Biochemist: A tyrosine flanked by glutamates stands out on the helical face of our target, a HEPN domain-containing protein. The binder is a nanobody, and both chains are numbered sequentially.

Target: MKKNREEALRWLDQAEYDLESAKRNYENEIYAYACFMCEQSAQKTLKAYLYFKGERYIWEHSIQKLVEKCKNYDEEITKFLTTGAILDKYYLTTRYPDAIAPPAVPYQSFTRKEAEEAIHLTSELFLFVKNKIIV

Starting nanobody: EVQLVESGGGLVQPGGSLRLSCAASGFTISSYNMSWVRQAPGKGLEWVSYIWRDINLQNYADSVKGRFTISRDNSKNTLYLQMNSLRAEDTASYYCARDSLYRIGVIVWGQGTLVTVSS

Backbone model:
């Protein structure tokens, strides 16, 4: 019980750091990395929730699949299934040219509006989970 | 000494509006993530709204989206919650909270201000 909460808080701290990194990249107009850091933050946020519930050794990377797994503990989290679908697209496409059609490269292929959306969606998910763990 | 003092609560009819204020002292509100939290009678705490320290980004609980607006005035070191289209279910004690960055679980609270929405 105490160790579940302590482990969850460690992951949530890192998720918050990744979200702040996304905001810094957004401010500097580095939109691909802003979207990537949002995906990383959301992934860690959901893992924090699962660790809080006593799960161990969570190897899943898909945010949508992680939301499905969290649904077993809290059906309210299903409102983030669409968030998961959106953010999952950023896991590979923000970092690897071969995940994007030539001649585009990741840094050229993401917009201010996409980064804004990613930050908003990730912030909502983060606050939802934080409220479940902290309050 | 760090203090948060909420004000602006009171009795209002459904459909009415109130503006809550949170006067901060002992720290600069623009340096922290800030939030409004409420507790309805006999209920748990509910996060209502969140404002992020360095970006003009605000988040709202689904129950208040489109009706409530969080803002701050850095020159007065004051956080606000504009509450419009008030409903009976908005009846609660409202608290201003300073959140910590990267130290989850360290939150400074005010004393609260009571909002009652009733005919």
């Amino acid at each position: 019980m105490k160790k579940n909460r302590e482990e969850a808080l460690r992951w949530l701290d890192q998720a918050e750091y990744d979200l702040e990194s996304a905001k810094r990249n957004y401010e500097n107009e580095i939109y691909a990395y802003a979207c990537f850091m949002c995906e990383q933050s959301a992934q860690k946020t959901l893992k924090a929730y699962l660790y809080f519930k006593g799960e161990r050794y969570i190897w899943e990377h898909s945010i949508q699949k992680l939301v499905e797994k969290c649904k077993n503990y809290d059906e309210e989290i299903t409102k983030f299934l669409t968030t998961g679908a959106i953010l999952d697209k950023y896991y590979l496409t923000t970092r690897y040219p071969d995940a994007i059609a030539p001649p585009a490269v990741p840094y050229q292929s993401f917009t201010r509006k996409e980064a804004e959306e990613a930050i908003h969606l990730t912030s909502e998910l983060f606050l939802f989970v934080k409220n479940k763990i902290i309050v | 000494e760090v203090q948060l003092v909420e004000s602006g609560g009171g009795l209002v009819q459904p459909g009415g509006s109130l503006r809550l204020s949170c006067a901060a002292s002992g720290f600069t509100i623009s340096s922290y993530n800030m939030s409004w939290v409420r507790q309805a009678p006999g209920k748990g705490l509910e996060w209502v709204s969140y404002i992020w320290r360095d970006i003009n980004l605000q988040n709202y609980a689904d129950s208040v989206k489109g009706r409530f607006t969080i803002s701050r005035d850095n020159s007065k070191n004051t956080l606000y919650l504009q509450m419009n289209s008030l409903r009976a279910e908005d009846t609660a004690s409202y608290y201003c909270a300073r959140d910590s960055l990267y130290r989850i679980g360290v939150i400074v609270w005010g004393q609260g201000t009571l909002v009652t929405v009733s005919s």

Structural biologist: That tyrosine is the target's Y17, beside E16 and E20. Every structure and outcome here comes from computation, with no affinity measured. Replacements are always in the nanobody, and each round builds on the current lead.

Biochemist: Round one makes Y50R, W52H and N59Q in CDR2, and Y102I in CDR3. Y50 and N59 rest on target L127, W52 on L19, K23, S123, F126 and L127, and Y102 on E16, Y17 and E20. How is the variant predicted to fare?

Structural biologist: Far worse, with no reliable pose. Shrinking two aromatic side chains may cost too much packing, but the four replacements can't be separated.

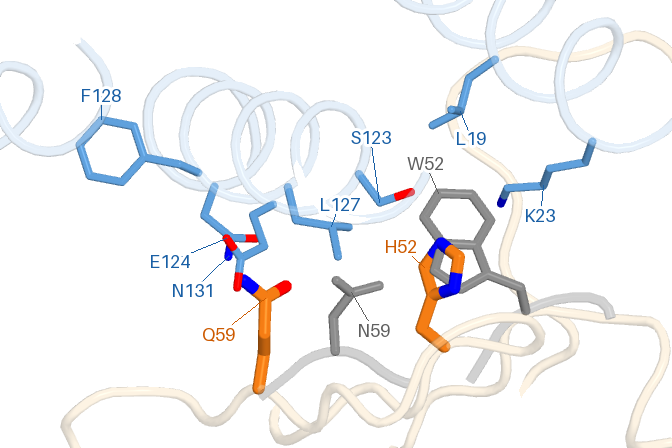
W52H and N59Q near target L19, K23, S123 and L127, with old side chains gray, new ones orange and target residues blue. These views use one predicted model apiece and draw its polar contacts as dashes; the text counts only contacts that most of the models share.

Biochemist: Next come D99G and Y102E in CDR3. D99 forms a salt bridge with target K130, and Y102 lies against E16, Y17 and E20. Expected to enhance or reduce affinity?

Structural biologist: Expected to reduce it sharply, and the placement is uncertain. Glycine can't form that bridge, and the new glutamate might be repelled by the target's own.

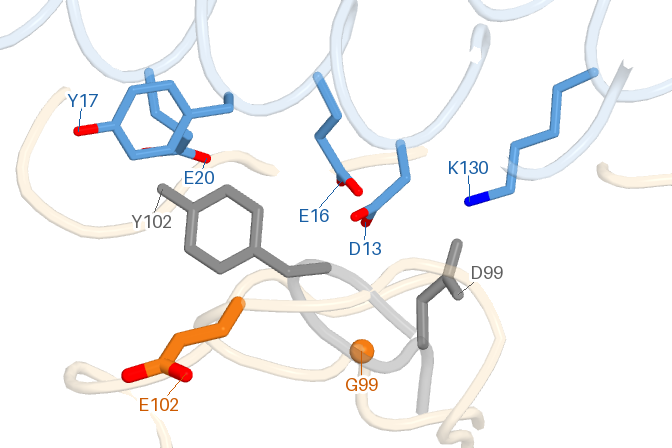
Y102E and D99G with target E16, Y17, E20 and K130.

Biochemist: Should Y50W with I104F be avoided? Y50 touches target L127, while I104, in CDR3, nestles among L9, L12, D13, E16 and I134.

Structural biologist: Yes, predicted binding drops steeply. No dependable pose emerges, though either larger side chain could plausibly crowd its site.

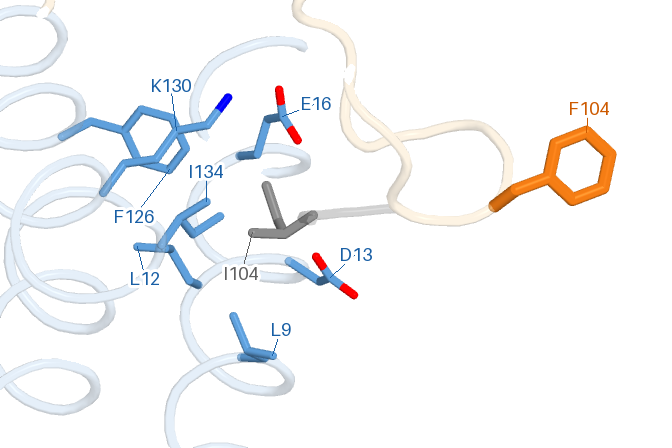
I104F, laid onto the earlier design's pose, among target L9, L12, D13 and I134.

Biochemist: D99W and Y102F replace the partner of target K130 and the tyrosine on E16, Y17 and E20. Does that help or hurt?

Structural biologist: It hurts the prediction badly and leaves the pose unresolved. Phenylalanine drops only a hydroxyl, so I suspect the lost charge at 99, without proof.

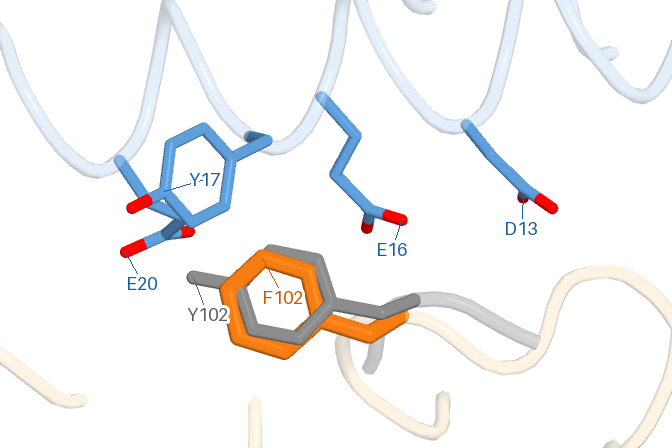
Y102F beside target D13, E16, Y17 and E20.

Biochemist: R53, in CDR2, bridges to target E20 while sitting near the like-charged R24. True or false: R53I, with the same Y102F, weakens predicted binding.

Structural biologist: True, it becomes much weaker, with no trustworthy pose. Isoleucine can't pair with E20, but Y102F features in both this round and the previous one, so it may contribute.

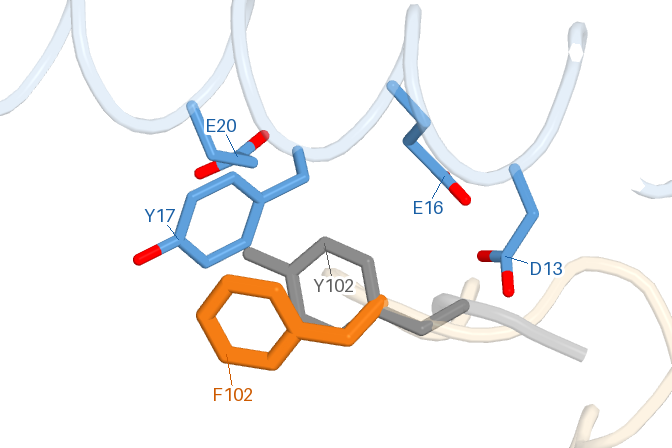
Y102F with target E16, Y17 and E20.

Biochemist: Y50S and Y102D replace the tyrosines on target L127 and on the patch around Y17. How does that compare with the current lead?

Structural biologist: It is predicted to fare far worse, without a settled binding mode. Serine may be too short to reach L127, and aspartate would bring negative charge to an acidic surface.

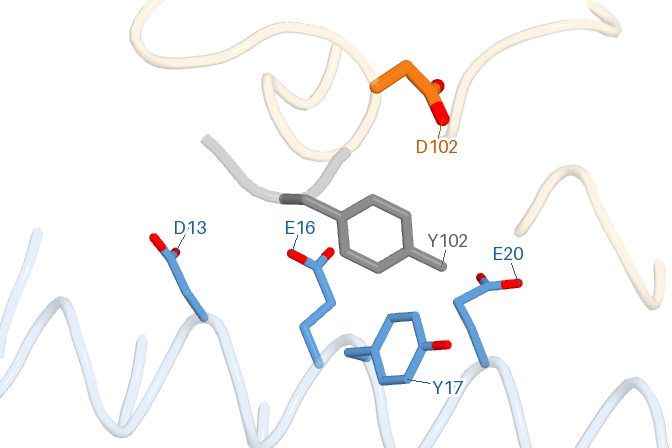
Y102D, laid onto the earlier design's pose, near target D13, E16, Y17 and E20.

Biochemist: Now W52H with Y102K. W52 spans target L19, K23, S123, F126 and L127, and Y102 covers E16, Y17 and E20. Enhancing or reducing?

Structural biologist: Expected to be strongly reducing, and the pose is again unreliable. Lysine looks complementary to the glutamates, but any benefit may be outweighed by losing tryptophan's broad ring.

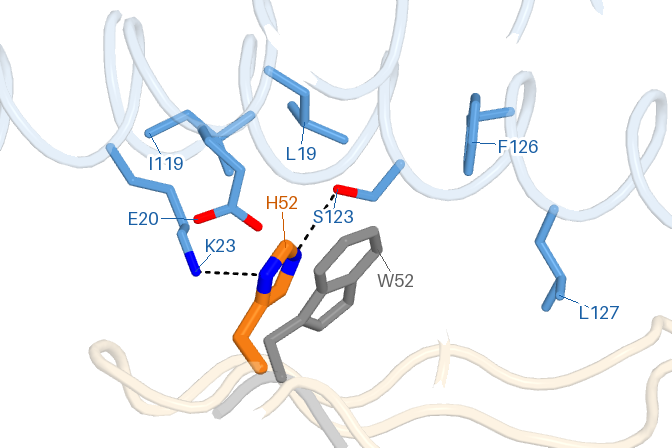
W52H facing target L19, K23, S123, F126 and L127.

Biochemist: Should we avoid L101I with Y102G? L101, in CDR3, has no consistent contact, and Y102 still packs against target E16, Y17 and E20.

Structural biologist: No, the pair boosts predicted binding and becomes the current lead. I101 makes no lasting contact, G102 only grazes target D13 and E16, and I104 loses its backbone hydrogen bond to D13. The contacts don't explain the gain; perhaps glycine lets the loop adopt a more comfortable shape.

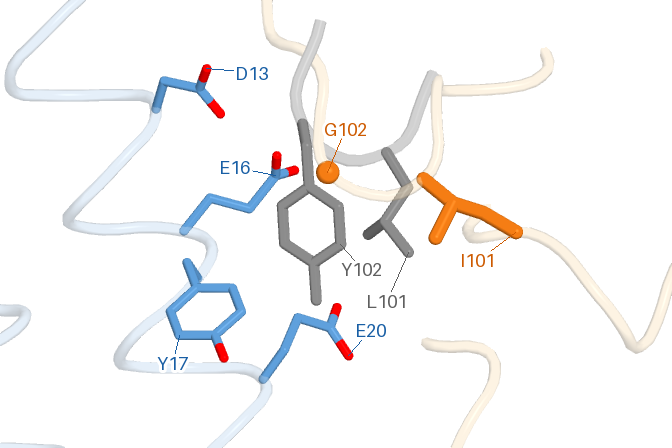
Y102G and L101I near target D13, E16, Y17 and E20.

Biochemist: Then Y50V, L57Q, G102Y and I104T. Y50 touches target L127, L57 in CDR2 skims I119, H120 and S123, G102 brushes D13 and E16, and I104 packs against L9, L12 and D13. Help or hurt?

Structural biologist: They hurt predicted binding. V50 keeps L127, Q57 hydrogen-bonds to target K23 and S123, and Y102 regains its patch, with hydrogen bonds to E16 and E20. But T104 has no stable contact, and N59 loses a hydrogen bond to target S123. The added polar contacts may not repay the lost hydrophobic packing.

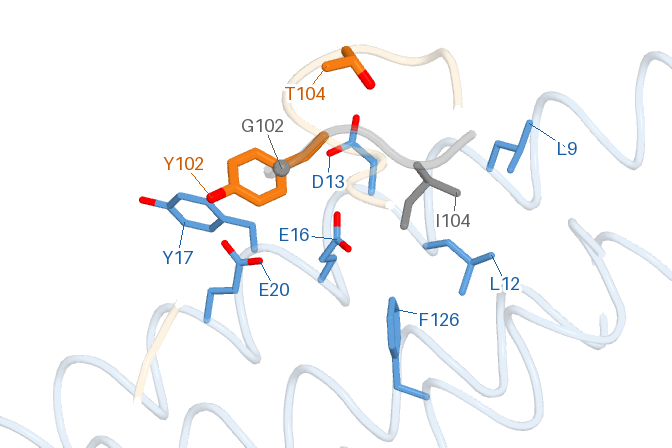
G102Y and I104T with target L9, L12, E16, Y17 and E20.

Biochemist: Y50N and R53S change the residues contacting target L127 and E20, respectively. True or false: the modelled binder gets weaker.

Structural biologist: True, by a wide margin, and it can't be placed with confidence. Losing the E20 salt bridge is a plausible cause, as is putting a small polar group against leucine.

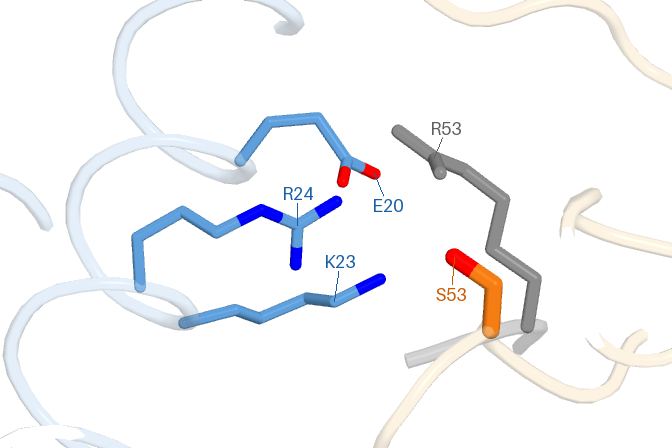
R53S near target E20, K23 and R24.

Biochemist: How does Y50H with I55L fare? Y50 sits on target L127, and I55, in CDR2, on K23, Y26 and E27.

Structural biologist: Better in the prediction, so both carry forward. H50 keeps L127, which the nanobody's framework W47 now also touches, while L55 keeps K23 and E27 but leaves Y26. A compact ring may let the surfaces settle together, though neither replacement is tested alone.

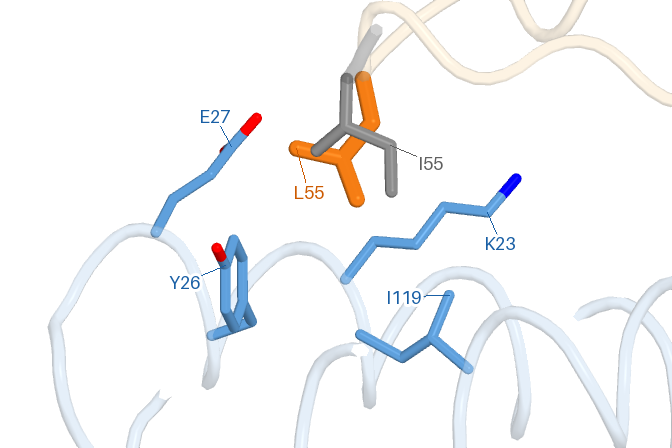
I55L beside target K23, Y26, E27 and I119.

Biochemist: Next are R53N and G102S. R53 pairs with target E20, and G102 just reaches D13. What is expected for affinity?

Structural biologist: A large reduction. N53 hardly reaches E20, and S102 still only brushes D13. The nanobody's I101 picks up target L12 and D13 as I104 loses them. Every variant lacking R53 has fared far worse, which suggests its salt bridge matters, although each carried a second replacement.

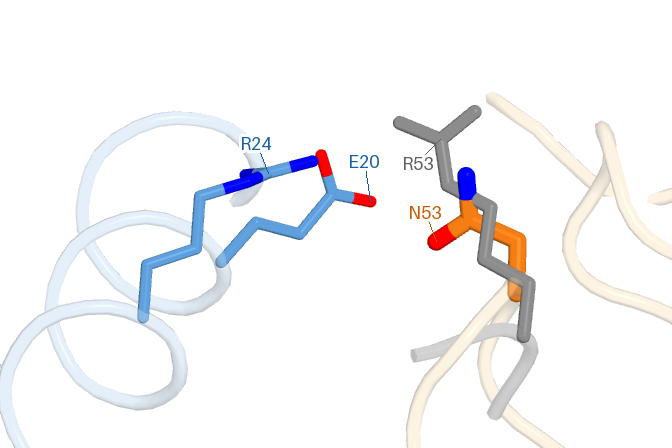
R53N with target E20 and R24.

Biochemist: Consider L57F, D99E, S100E and I101F. L57 now packs against target K23, D99 bridges to K130 but lies near the like-charged E16, and S100 and I101 have no regular partners. Should this set be avoided?

Structural biologist: No, predicted binding improves, making this the current lead. F57 spreads over target K23, Y26 and I119. E99 keeps the K130 bridge without the close approach to E16, while E100 has no steady partner. F101 covers E16, Y17 and E20, the patch Y102 once held, and G102's backbone hydrogen-bonds to E16. Broader aromatic packing and less repulsion probably outweigh small losses elsewhere, but the credit belongs to the set.

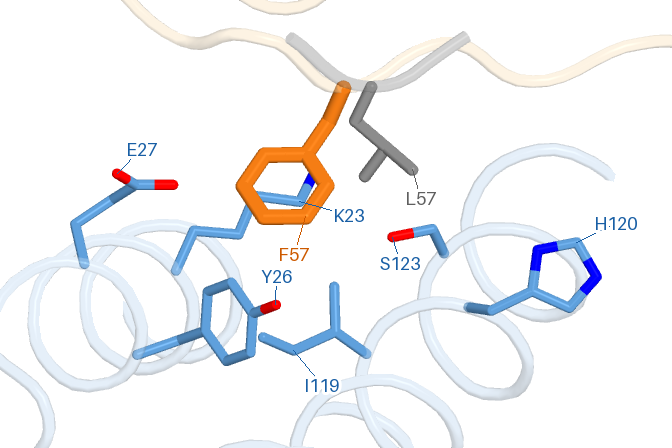
L57F among target K23, Y26, I119 and S123.

Biochemist: In CDR1, S31 has no persistent contact and N33 hydrogen-bonds to target E16. Do S31D and N33H help or hurt?

Structural biologist: They help in the prediction, and both are kept. D31 likewise lacks a partner, and H33 retains the E16 bond. The nanobody's W52 gives up target L127 but gains packing on E16 and E20 and a hydrogen bond to E20, so the benefit may be indirect, through a reseated tryptophan.

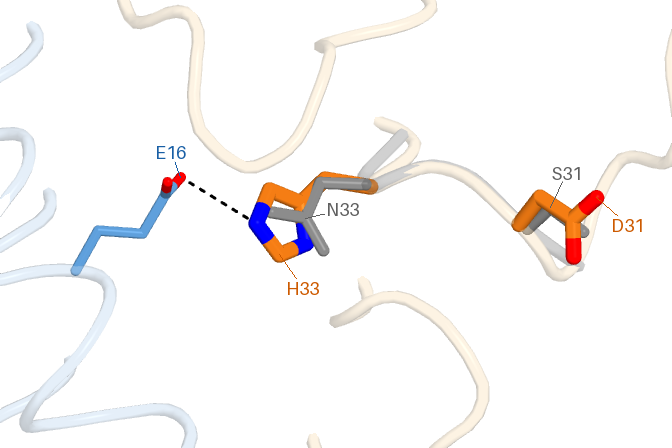
N33H and S31D with target E16.

Biochemist: L55 now lies on target K23 and R24, and N59 hydrogen-bonds to E124 while touching L127. True or false: L55A with N59Q weakens predicted binding.

Structural biologist: True, it becomes far weaker. A55 only grazes target K23 and E27. Q59 packs against S123 and L127 but lacks the E124 bond, and W52 loses its hold on E16 and E20. Together the replacements seem to unsettle CDR2.

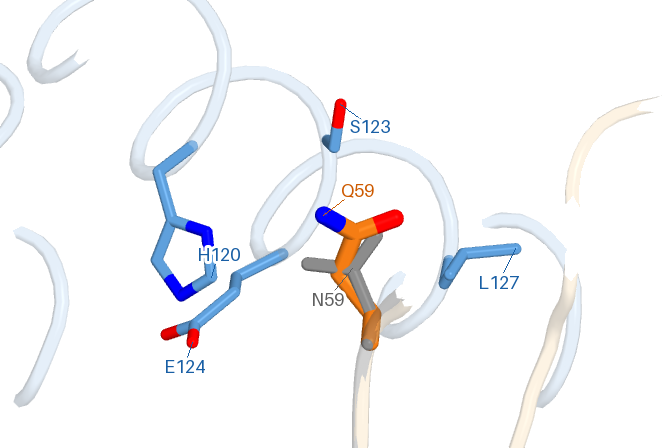
N59Q near target H120, S123, E124 and L127.

Biochemist: Which design comes out best overall?

Structural biologist: The one from round fourteen, carrying S31D, N33H, Y50H, I55L, L57F, D99E, S100E, L101F and Y102G. It is predicted to be far better than the start, with a confidently modelled interface.

Its sequence: EVQLVESGGGLVQPGGSLRLSCAASGFTISDYHMSWVRQAPGKGLEWVSHIWRDLNFQNYADSVKGRFTISRDNSKNTLYLQMNSLRAEDTASYYCAREEFGRIGVIVWGQGTLVTVSS

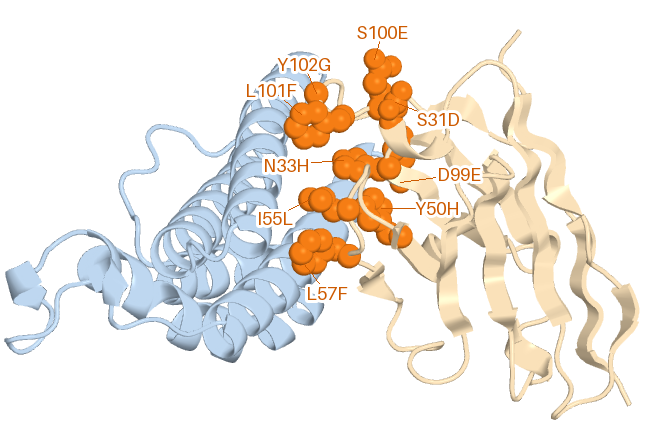
The final complex, with the target pale blue, the binder pale orange and side chains that differ from the start as orange spheres.

Biochemist: So what does this target want from a binder?

Structural biologist: The predictions favor aromatic rings laid across its helices: W52 over target E16, L19, E20, K23 and F126, F57 over K23, Y26 and I119, and F101 over the Y17 patch, with glycine following at 102. Aliphatic side chains fill in, with L55 along target K23 and R24, and I104 among L9, L12 and I134. Histidine suits 50, against target L127, and 33, bonding to E16, while N59 bonds to E124.

They also favor matched charges: R53 for target E20, D54 for R24, and an acid at 99 for K130. The unchanged framework adds salt bridges from D62 and K65 to target K79 and E124, and packing from L45 and W47 on V135.

They disfavor removing the charge at 53 or 99, shrinking W52 or L55, lengthening N59, swapping I104 for threonine or phenylalanine, and putting an acid at 102. Since every round combined replacements, these are tendencies rather than verdicts on single residues.